Interviewer: The target is 50S ribosomal protein L17 from Candidatus Hepatoplasma crinochetorum, with this sequence: MANKNPAQRQSNVHDFARTERIERNQLTDLIIHEKLVTNHRKAKELQKRMDHLITIAKRDDLHGRREVAKVLRNVKVTVNKKEKTVLQKLFEDIAPKYKDRNGGYTRVLKYGNRKGDNSPISIIIFT

The starting minibinder is: GDDDDDDELLREILALFAGENSSLFISLINALADADLSPSQEELVQRFARRRVERHPDPEAIRAARRFFRVAERRAARRAQ

Predicted structure:
Amino acid sequence: MANKNPAQRQSNVHDFARTERIERNQLTDLIIHEKLVTNHRKAKELQKRMDHLITIAKRDDLHGRREVAKVLRNVKVTVNKKEKTVLQKLFEDIAPKYKDRNGGYTRVLKYGNRKGDNSPISIIIFT
Amino acid sequence: GDDDDDDELLREILALFAGENSSLFISLINALADADLSPSQEELVQRFARRRVERHPDPEAIRAARRFFRVAERRAARRAQ
């Protein structure tokens, strides 16, 4: 059986690392701005990933904080005139809004198509 | 129909991005510059961008708005051919 390991594509280490950096940046930006403009495929991927992060953050334990810290950039943001890390914003300001809900923490708005390649423009927001 | 729904959605999106956050404005206006917009939708975005940069004149936001204006102008010229 031939190698059917598309992870693939381990010959493409630079592409994987770049994709990981982009995803980390987008997750961080979504927490900072609570909105993000991207393409539809990335928006749906981010929606799945953010649901996972918020589920972890709702437990608000030390293991969860360490796990999420590996994914988010270590960046400061201002919340109500107070500086805090993006990790703190997720755990202290975003996740508590959803303590009585399981899933559905974000909404993806699909608008139109980009000229040429027809990929939809999407906006992901917290609900 | 479907055109009315698209216009209403565009207005909702613009309203969500109407604040002073220049990073959000720049992201949206650049994405809309690459989008396949009708003439009325282009006009709506142009008015939004003009008003936004007048209220919050940030050099990078102005640069992004000007890019959109140039793209819209070129598309209008092609439609007139």

Designer: All structures and outcomes here are computed, so any statement about binding rests on prediction rather than measurement.

Interviewer: The first candidate is Asp6→Tyr/Leu10→Met/Ala35→Ile, two replacements in the binder's first helix and one in a loop. How does it fare?

Designer: It scores far below the starting design, with no reliable bound arrangement. Originally, Leu10 rests against the target's Tyr111, Asp6 grazes that ring, and Ala35 lightly touches the target's Asn113, Arg114, Lys115 and Ile121. All the new side chains are longer or bulkier, so crowding is plausible, but none can be blamed individually.

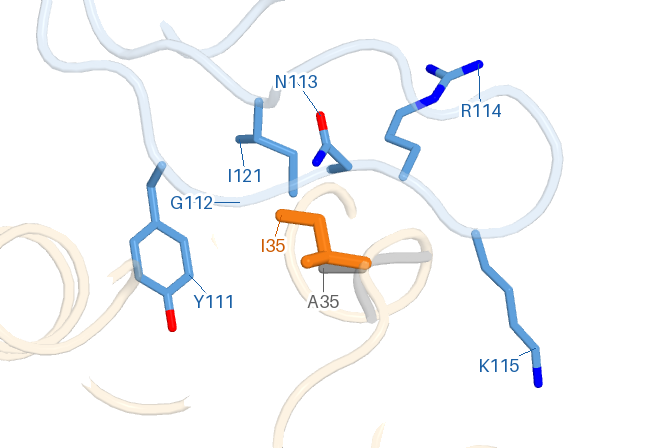
Ala35→Ile is laid onto the earlier pose near target Tyr111, Gly112, Asn113, Arg114, Lys115 and Ile121, with the old side chain gray, the new one orange and target residues blue. Only one of the repeated predictions is pictured each time, with dashes for its possible hydrogen bonds; the text goes by what most predictions agree on, which may be fewer bonds.

Interviewer: What about Leu9→Lys, in the first helix?

Designer: The modelled interaction gets much weaker. Leu9 lies against the target's Tyr111, whereas lysine only brushes the target's Lys110. The binder's Leu16 picks up target Ile125, but its Ser27 and Ala31 lose target Val37 and Ile121. Giving up nonpolar cover on the tyrosine seems to unsettle the second helix too.

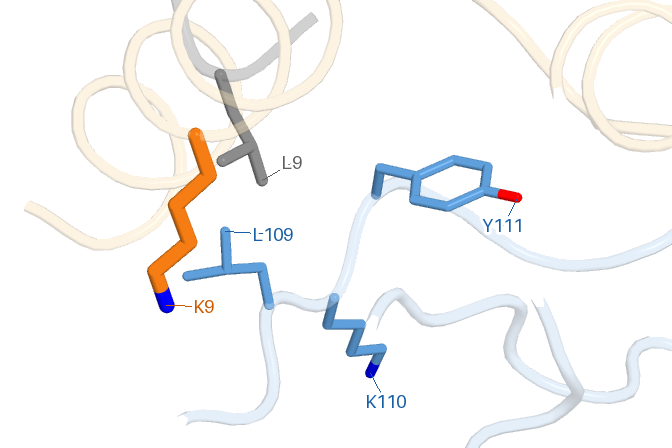
Leu9→Lys is shown with target Leu109, Lys110 and Tyr111.

Interviewer: And Leu37→Trp, in the loop after the second helix?

Designer: That candidate is far less likely to bind, by the model. Leu37 also leans on the target's Tyr111, and with tryptophan no dependable complex emerges. The large, rigid indole may not fit there.

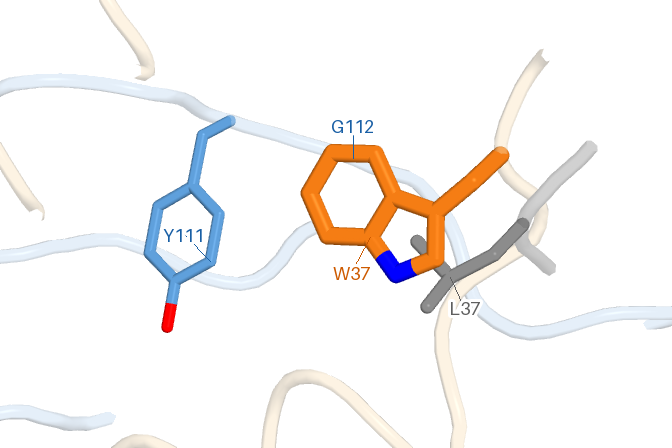
Leu37→Trp is shown with target Tyr111 and Gly112.

Interviewer: How does Leu24→Ile do in the second helix?

Designer: It is predicted to be very harmful. Leu24 sits against the target's His33 and Lys35, and the variant has no convincing placement. Isoleucine is equally greasy but branches nearer the backbone, so shape may matter here.

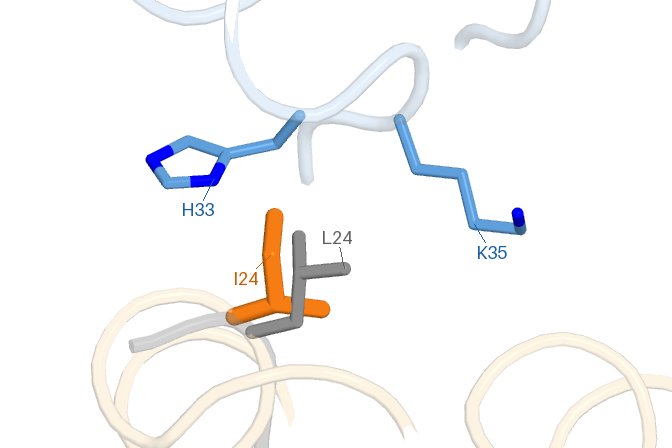
Leu24→Ile is shown with target His33 and Lys35.

Interviewer: What happens with Leu9→Phe?

Designer: It scores far below the running best, still the starting design. Leucine's contact with the target's Tyr111 gives way to an uncertain pose. Being hydrophobic is apparently not enough, perhaps because a stiff ring cannot settle into the same space.

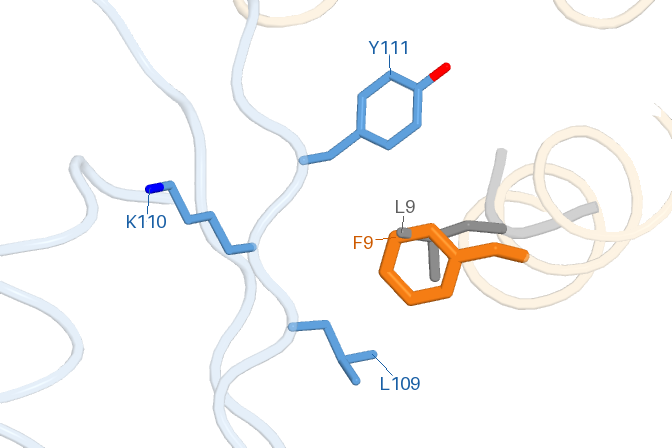
Leu9→Phe is shown with target Leu109, Lys110 and Tyr111.

Interviewer: And Arg75→Phe, in the fourth helix?

Designer: This is expected to be a weaker binder. Arg75 is close to the target's Lys115, another positive charge, while phenylalanine makes no lasting target contact. The binder's Glu20 also gains a salt bridge to target Lys35. Both changes sound favorable, so the contacts do not explain the loss.

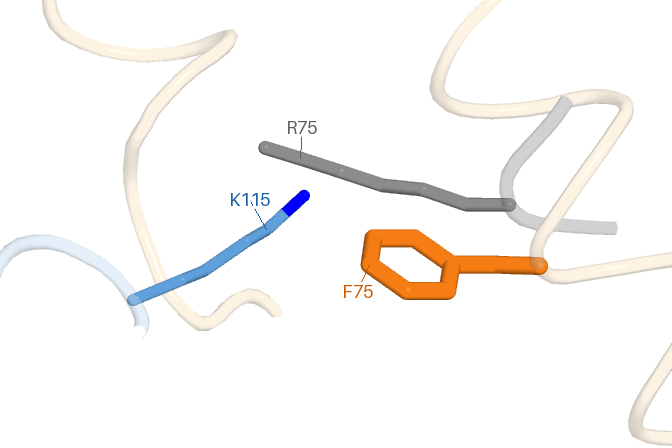
Arg75→Phe is shown with target Lys115.

Interviewer: What does Leu16→Phe do in the first helix?

Designer: The model makes binding much less likely. Leu16 rests on the target's Lys35, whose long carbon stem can serve as a nonpolar surface. With phenylalanine the binder cannot be placed with confidence, possibly because the ring is too bulky.

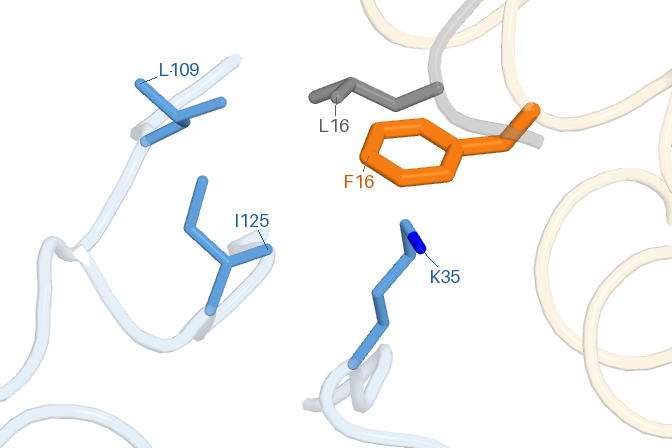
Leu16→Phe is laid onto the earlier pose near target Lys35, Leu109 and Ile125.

Interviewer: How about Asp6→Arg?

Designer: The modelled interaction gets stronger, and this becomes the running best. Both side chains only skim the target's Tyr111, and the binder's Gln41 loses its hydrogen bond to that residue, so the contacts offer no explanation. Arginine might ease repulsion within the binder's very acidic opening stretch.

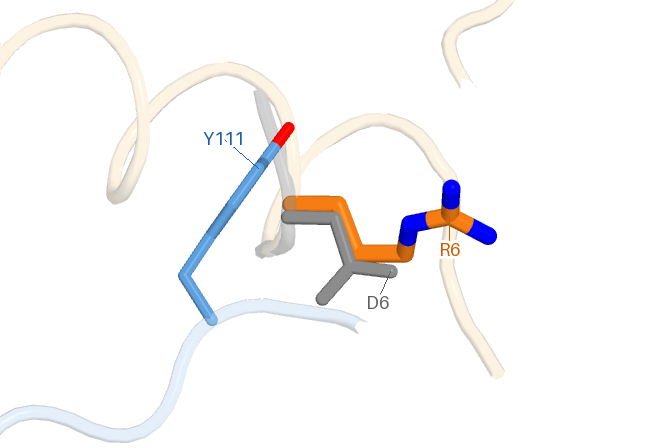
Asp6→Arg is shown with target Tyr111.

Interviewer: With Arg6 in place, what does Leu9→Arg do?

Designer: It scores far below the running best. Arginine touches the target's Lys110 and hydrogen-bonds to its backbone, but gives up leucine's contact with target Tyr111. The binder's Leu10 loses that ring too, although its Ile13 gains target Leu109. The new contacts seem a poor trade for uncovering the tyrosine.

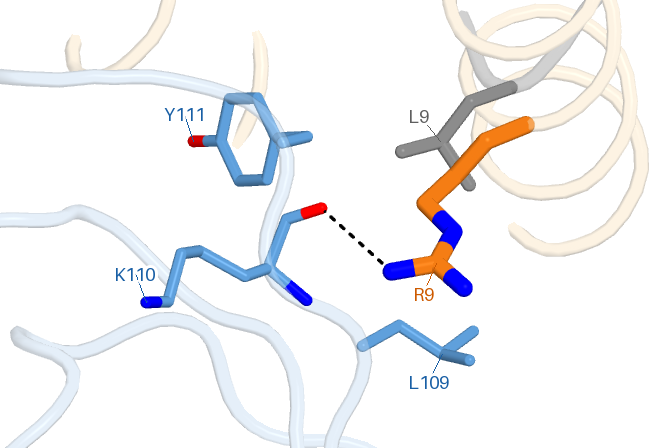
Leu9→Arg is shown with target Leu109, Lys110 and Tyr111.

Interviewer: And Ser23→Val, in the second helix?

Designer: It is predicted to be helpful and joins Arg6 in the running best. Serine hardly reaches the target's His33, while valine sits against it. Its methyl groups probably give the histidine ring a better surface than a small hydroxyl does.

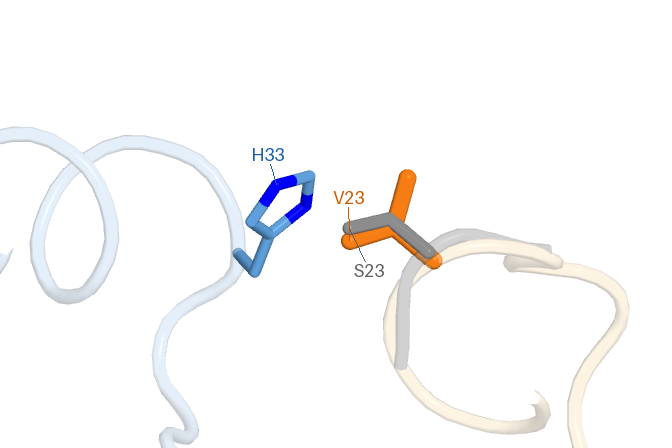
Ser23→Val is shown with target His33.

Interviewer: What comes of Leu16→Asp?

Designer: A much weaker binder is expected. Leucine's contact with the target's Lys35 is replaced by no trustworthy pose at all. An acid beside a lysine may look attractive, but this position seems to need aliphatic contact, and aspartate is also poor at supporting a helix.

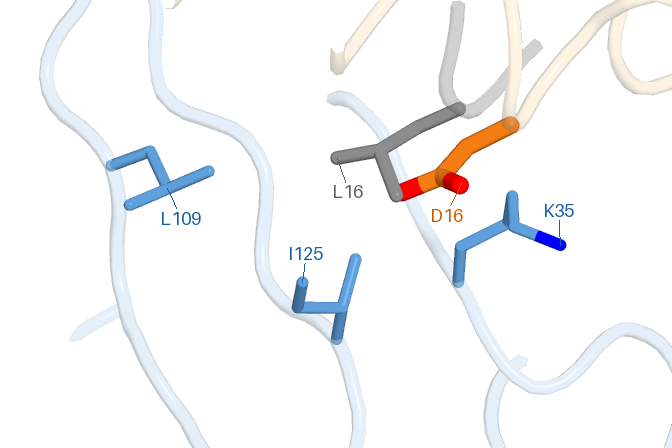
Leu16→Asp is shown with target Lys35, Leu109 and Ile125.

Interviewer: How does Leu9→Arg/Ala35→Val/Leu37→Asn compare?

Designer: It scores above the running best, and all three replacements are carried forward. In the previous design Leu9 touches the target's Leu109 and Tyr111. Arg9 keeps both and hydrogen-bonds to the backbone of target Lys110, despite the like charge of target Arg107 nearby. Where Ala35 made only glancing contacts, Val35 nestles against the target's Tyr111, Gly112, Asn113 and Ile121. Asn37 swaps leucine's nonpolar contact with Tyr111 for a hydrogen bond.

Elsewhere, the binder's Glu12 reaches target Leu109, Asp36 gains a hydrogen bond to the backbone of target Asn113, and Gln41 recovers its bond to Tyr111.

Interviewer: Why would Arg9 behave differently here?

Designer: Perhaps the loop replacements seat the binder so that arginine can reach the target's backbone without leaving the tyrosine. Neither loop replacement appears alone, so the credit belongs to the combination.

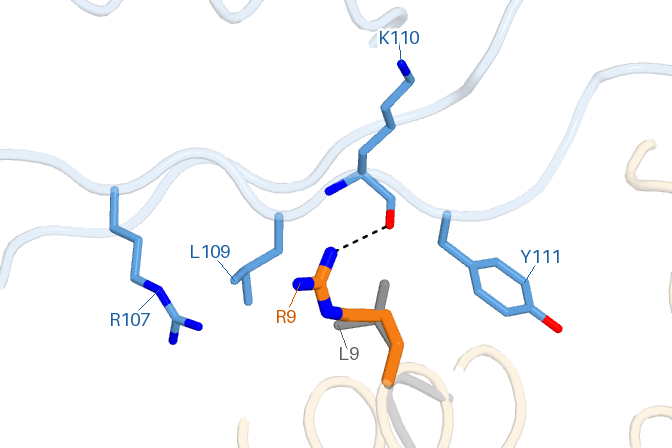
Leu9→Arg is shown with target Arg107, Leu109, Lys110 and Tyr111.

Interviewer: What about Leu16→Ile?

Designer: The predicted binding is about the same, so Leu16 stays. Isoleucine keeps the contact with target Lys35 and adds Ile125. The binder's Ile13 and Glu20 gain contacts with target Leu109 and Lys35, respectively, while its Asn21 loses a hydrogen bond to target His33. These may offset one another, and an aliphatic side chain of leucine's size seems acceptable here.

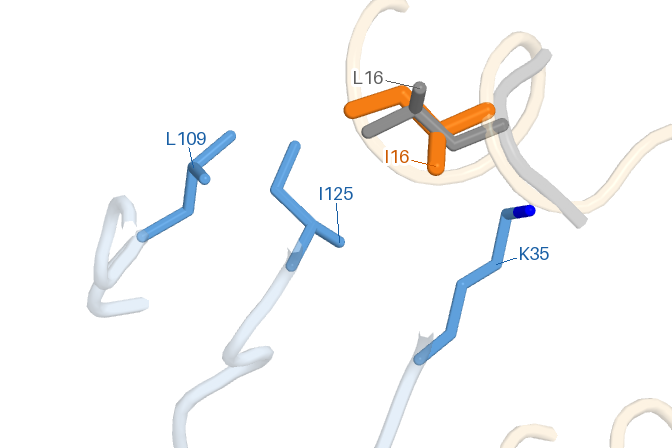
Leu16→Ile is shown with target Lys35, Leu109 and Ile125.

Interviewer: And Arg55→Tyr, in the third helix?

Designer: It is predicted to be harmless but brings no gain, and is not kept. Neither side chain has a persistent contact with the target, which probably explains the indifference.

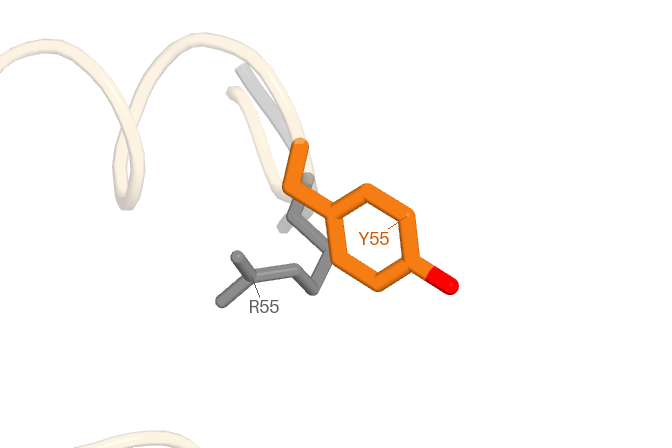
Arg55→Tyr is shown, with no target residue close enough to draw.

Interviewer: What does Asp7→Asn do in the first helix?

Designer: The candidate scores level with the running best, which keeps Asp7. Neither residue steadily engages the target, so removing this charge appears to matter little on its own.

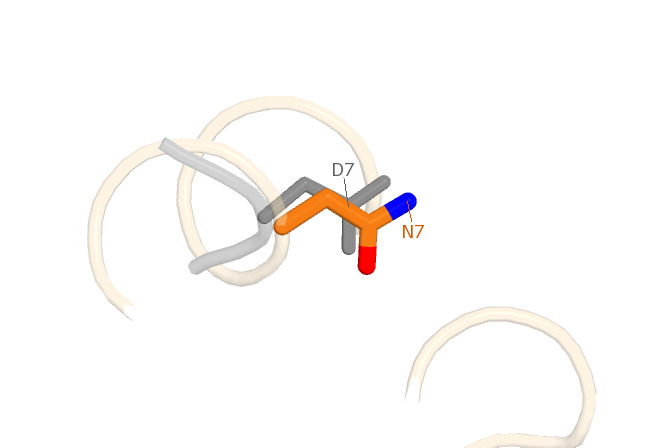
Asp7→Asn is shown, with no target residue near enough to appear.

Interviewer: And Asp7→Asn/Leu16→Ile/Glu73→Ala together?

Designer: The modelled interaction gets far weaker, with no credible bound arrangement. Of the original residues, only Leu16 has a steady target contact, with Lys35. The first two replacements are each tolerated alone, but Glu73→Ala, in the fourth helix, is never isolated. It could be responsible, or the combination could be, and the contacts cannot say which.

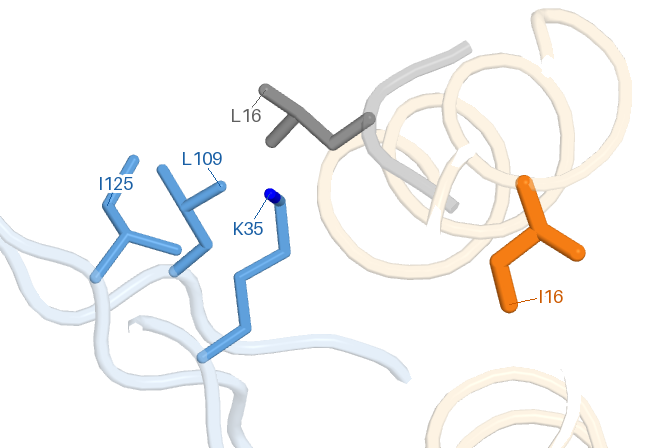
Leu16→Ile is laid onto the earlier pose near target Lys35, Leu109 and Ile125.

Interviewer: How does Arg66→Gly fare in the fourth helix?

Designer: The model sees essentially no change, and Arg66 stays. Neither residue holds a contact with the target, though the binder's Glu20 now touches target Lys35. Glycine often destabilizes helices, but no cost shows in this prediction.

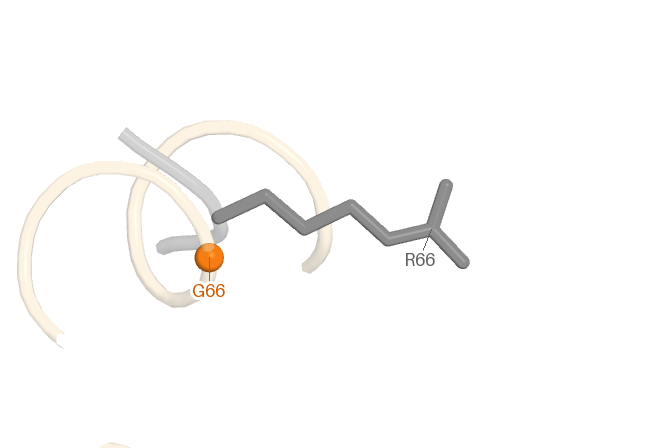
Arg66→Gly is shown, with no target residue within drawing range.

Interviewer: Which design is best overall?

Designer: The one carrying Asp6→Arg/Leu9→Arg/Ser23→Val/Ala35→Val/Leu37→Asn. It has a confidently predicted interface and is expected to be a much stronger binder than the start. Its sequence is: GDDDDRDERLREILALFAGENSVLFISLINALADVDNSPSQEELVQRFARRRVERHPDPEAIRAARRFFRVAERRAARRAQ

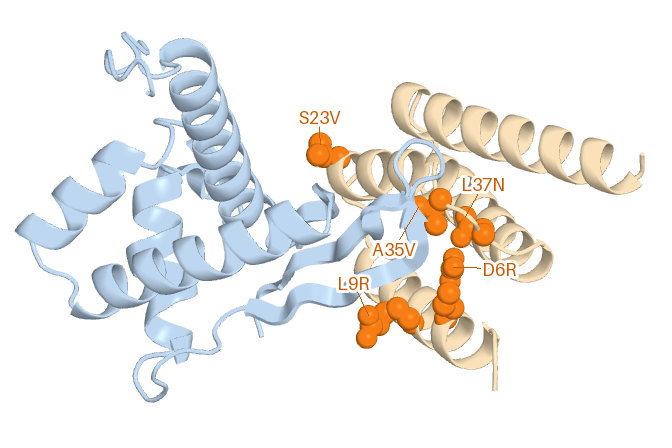
The whole final complex is shown with the target pale blue, the binder pale orange and the side chains that differ from the start as orange spheres.

Interviewer: So what does this target want from a binder?

Designer: The predictions favor surrounding the target's Tyr111. The binder's Arg6, Arg9, Leu10, Ile13, Leu32 and Val35 lie against it, while Asn37 and Gln41 supply hydrogen bonds. Position 9 does well with leucine, or with arginine when Val35 and Asn37 accompany it.

They also favor nonpolar side chains along the neighboring target surface: leucine or isoleucine at binder position 16 against Lys35, Phe17 across Lys35, Val37 and Ile123, leucine at 28 against Val37, and valine at 23 with leucine at 24 against His33. Polar contacts complete the interface. The binder's Glu12 pairs with target Arg107, Asn21 bonds to target His33, and the backbones of Asp34 and Asp36 bond to those of target Lys115 and Asn113.

The model disfavors aromatic rings at binder positions 9, 16, 37 and 75, lysine at 9, aspartate at 16 and isoleucine at 24. Single replacements away from the interface gain nothing here. Combinations need judging as a whole, since a replacement predicted to be harmful alone can belong to a better design, and ones harmless alone can belong to a far worse one.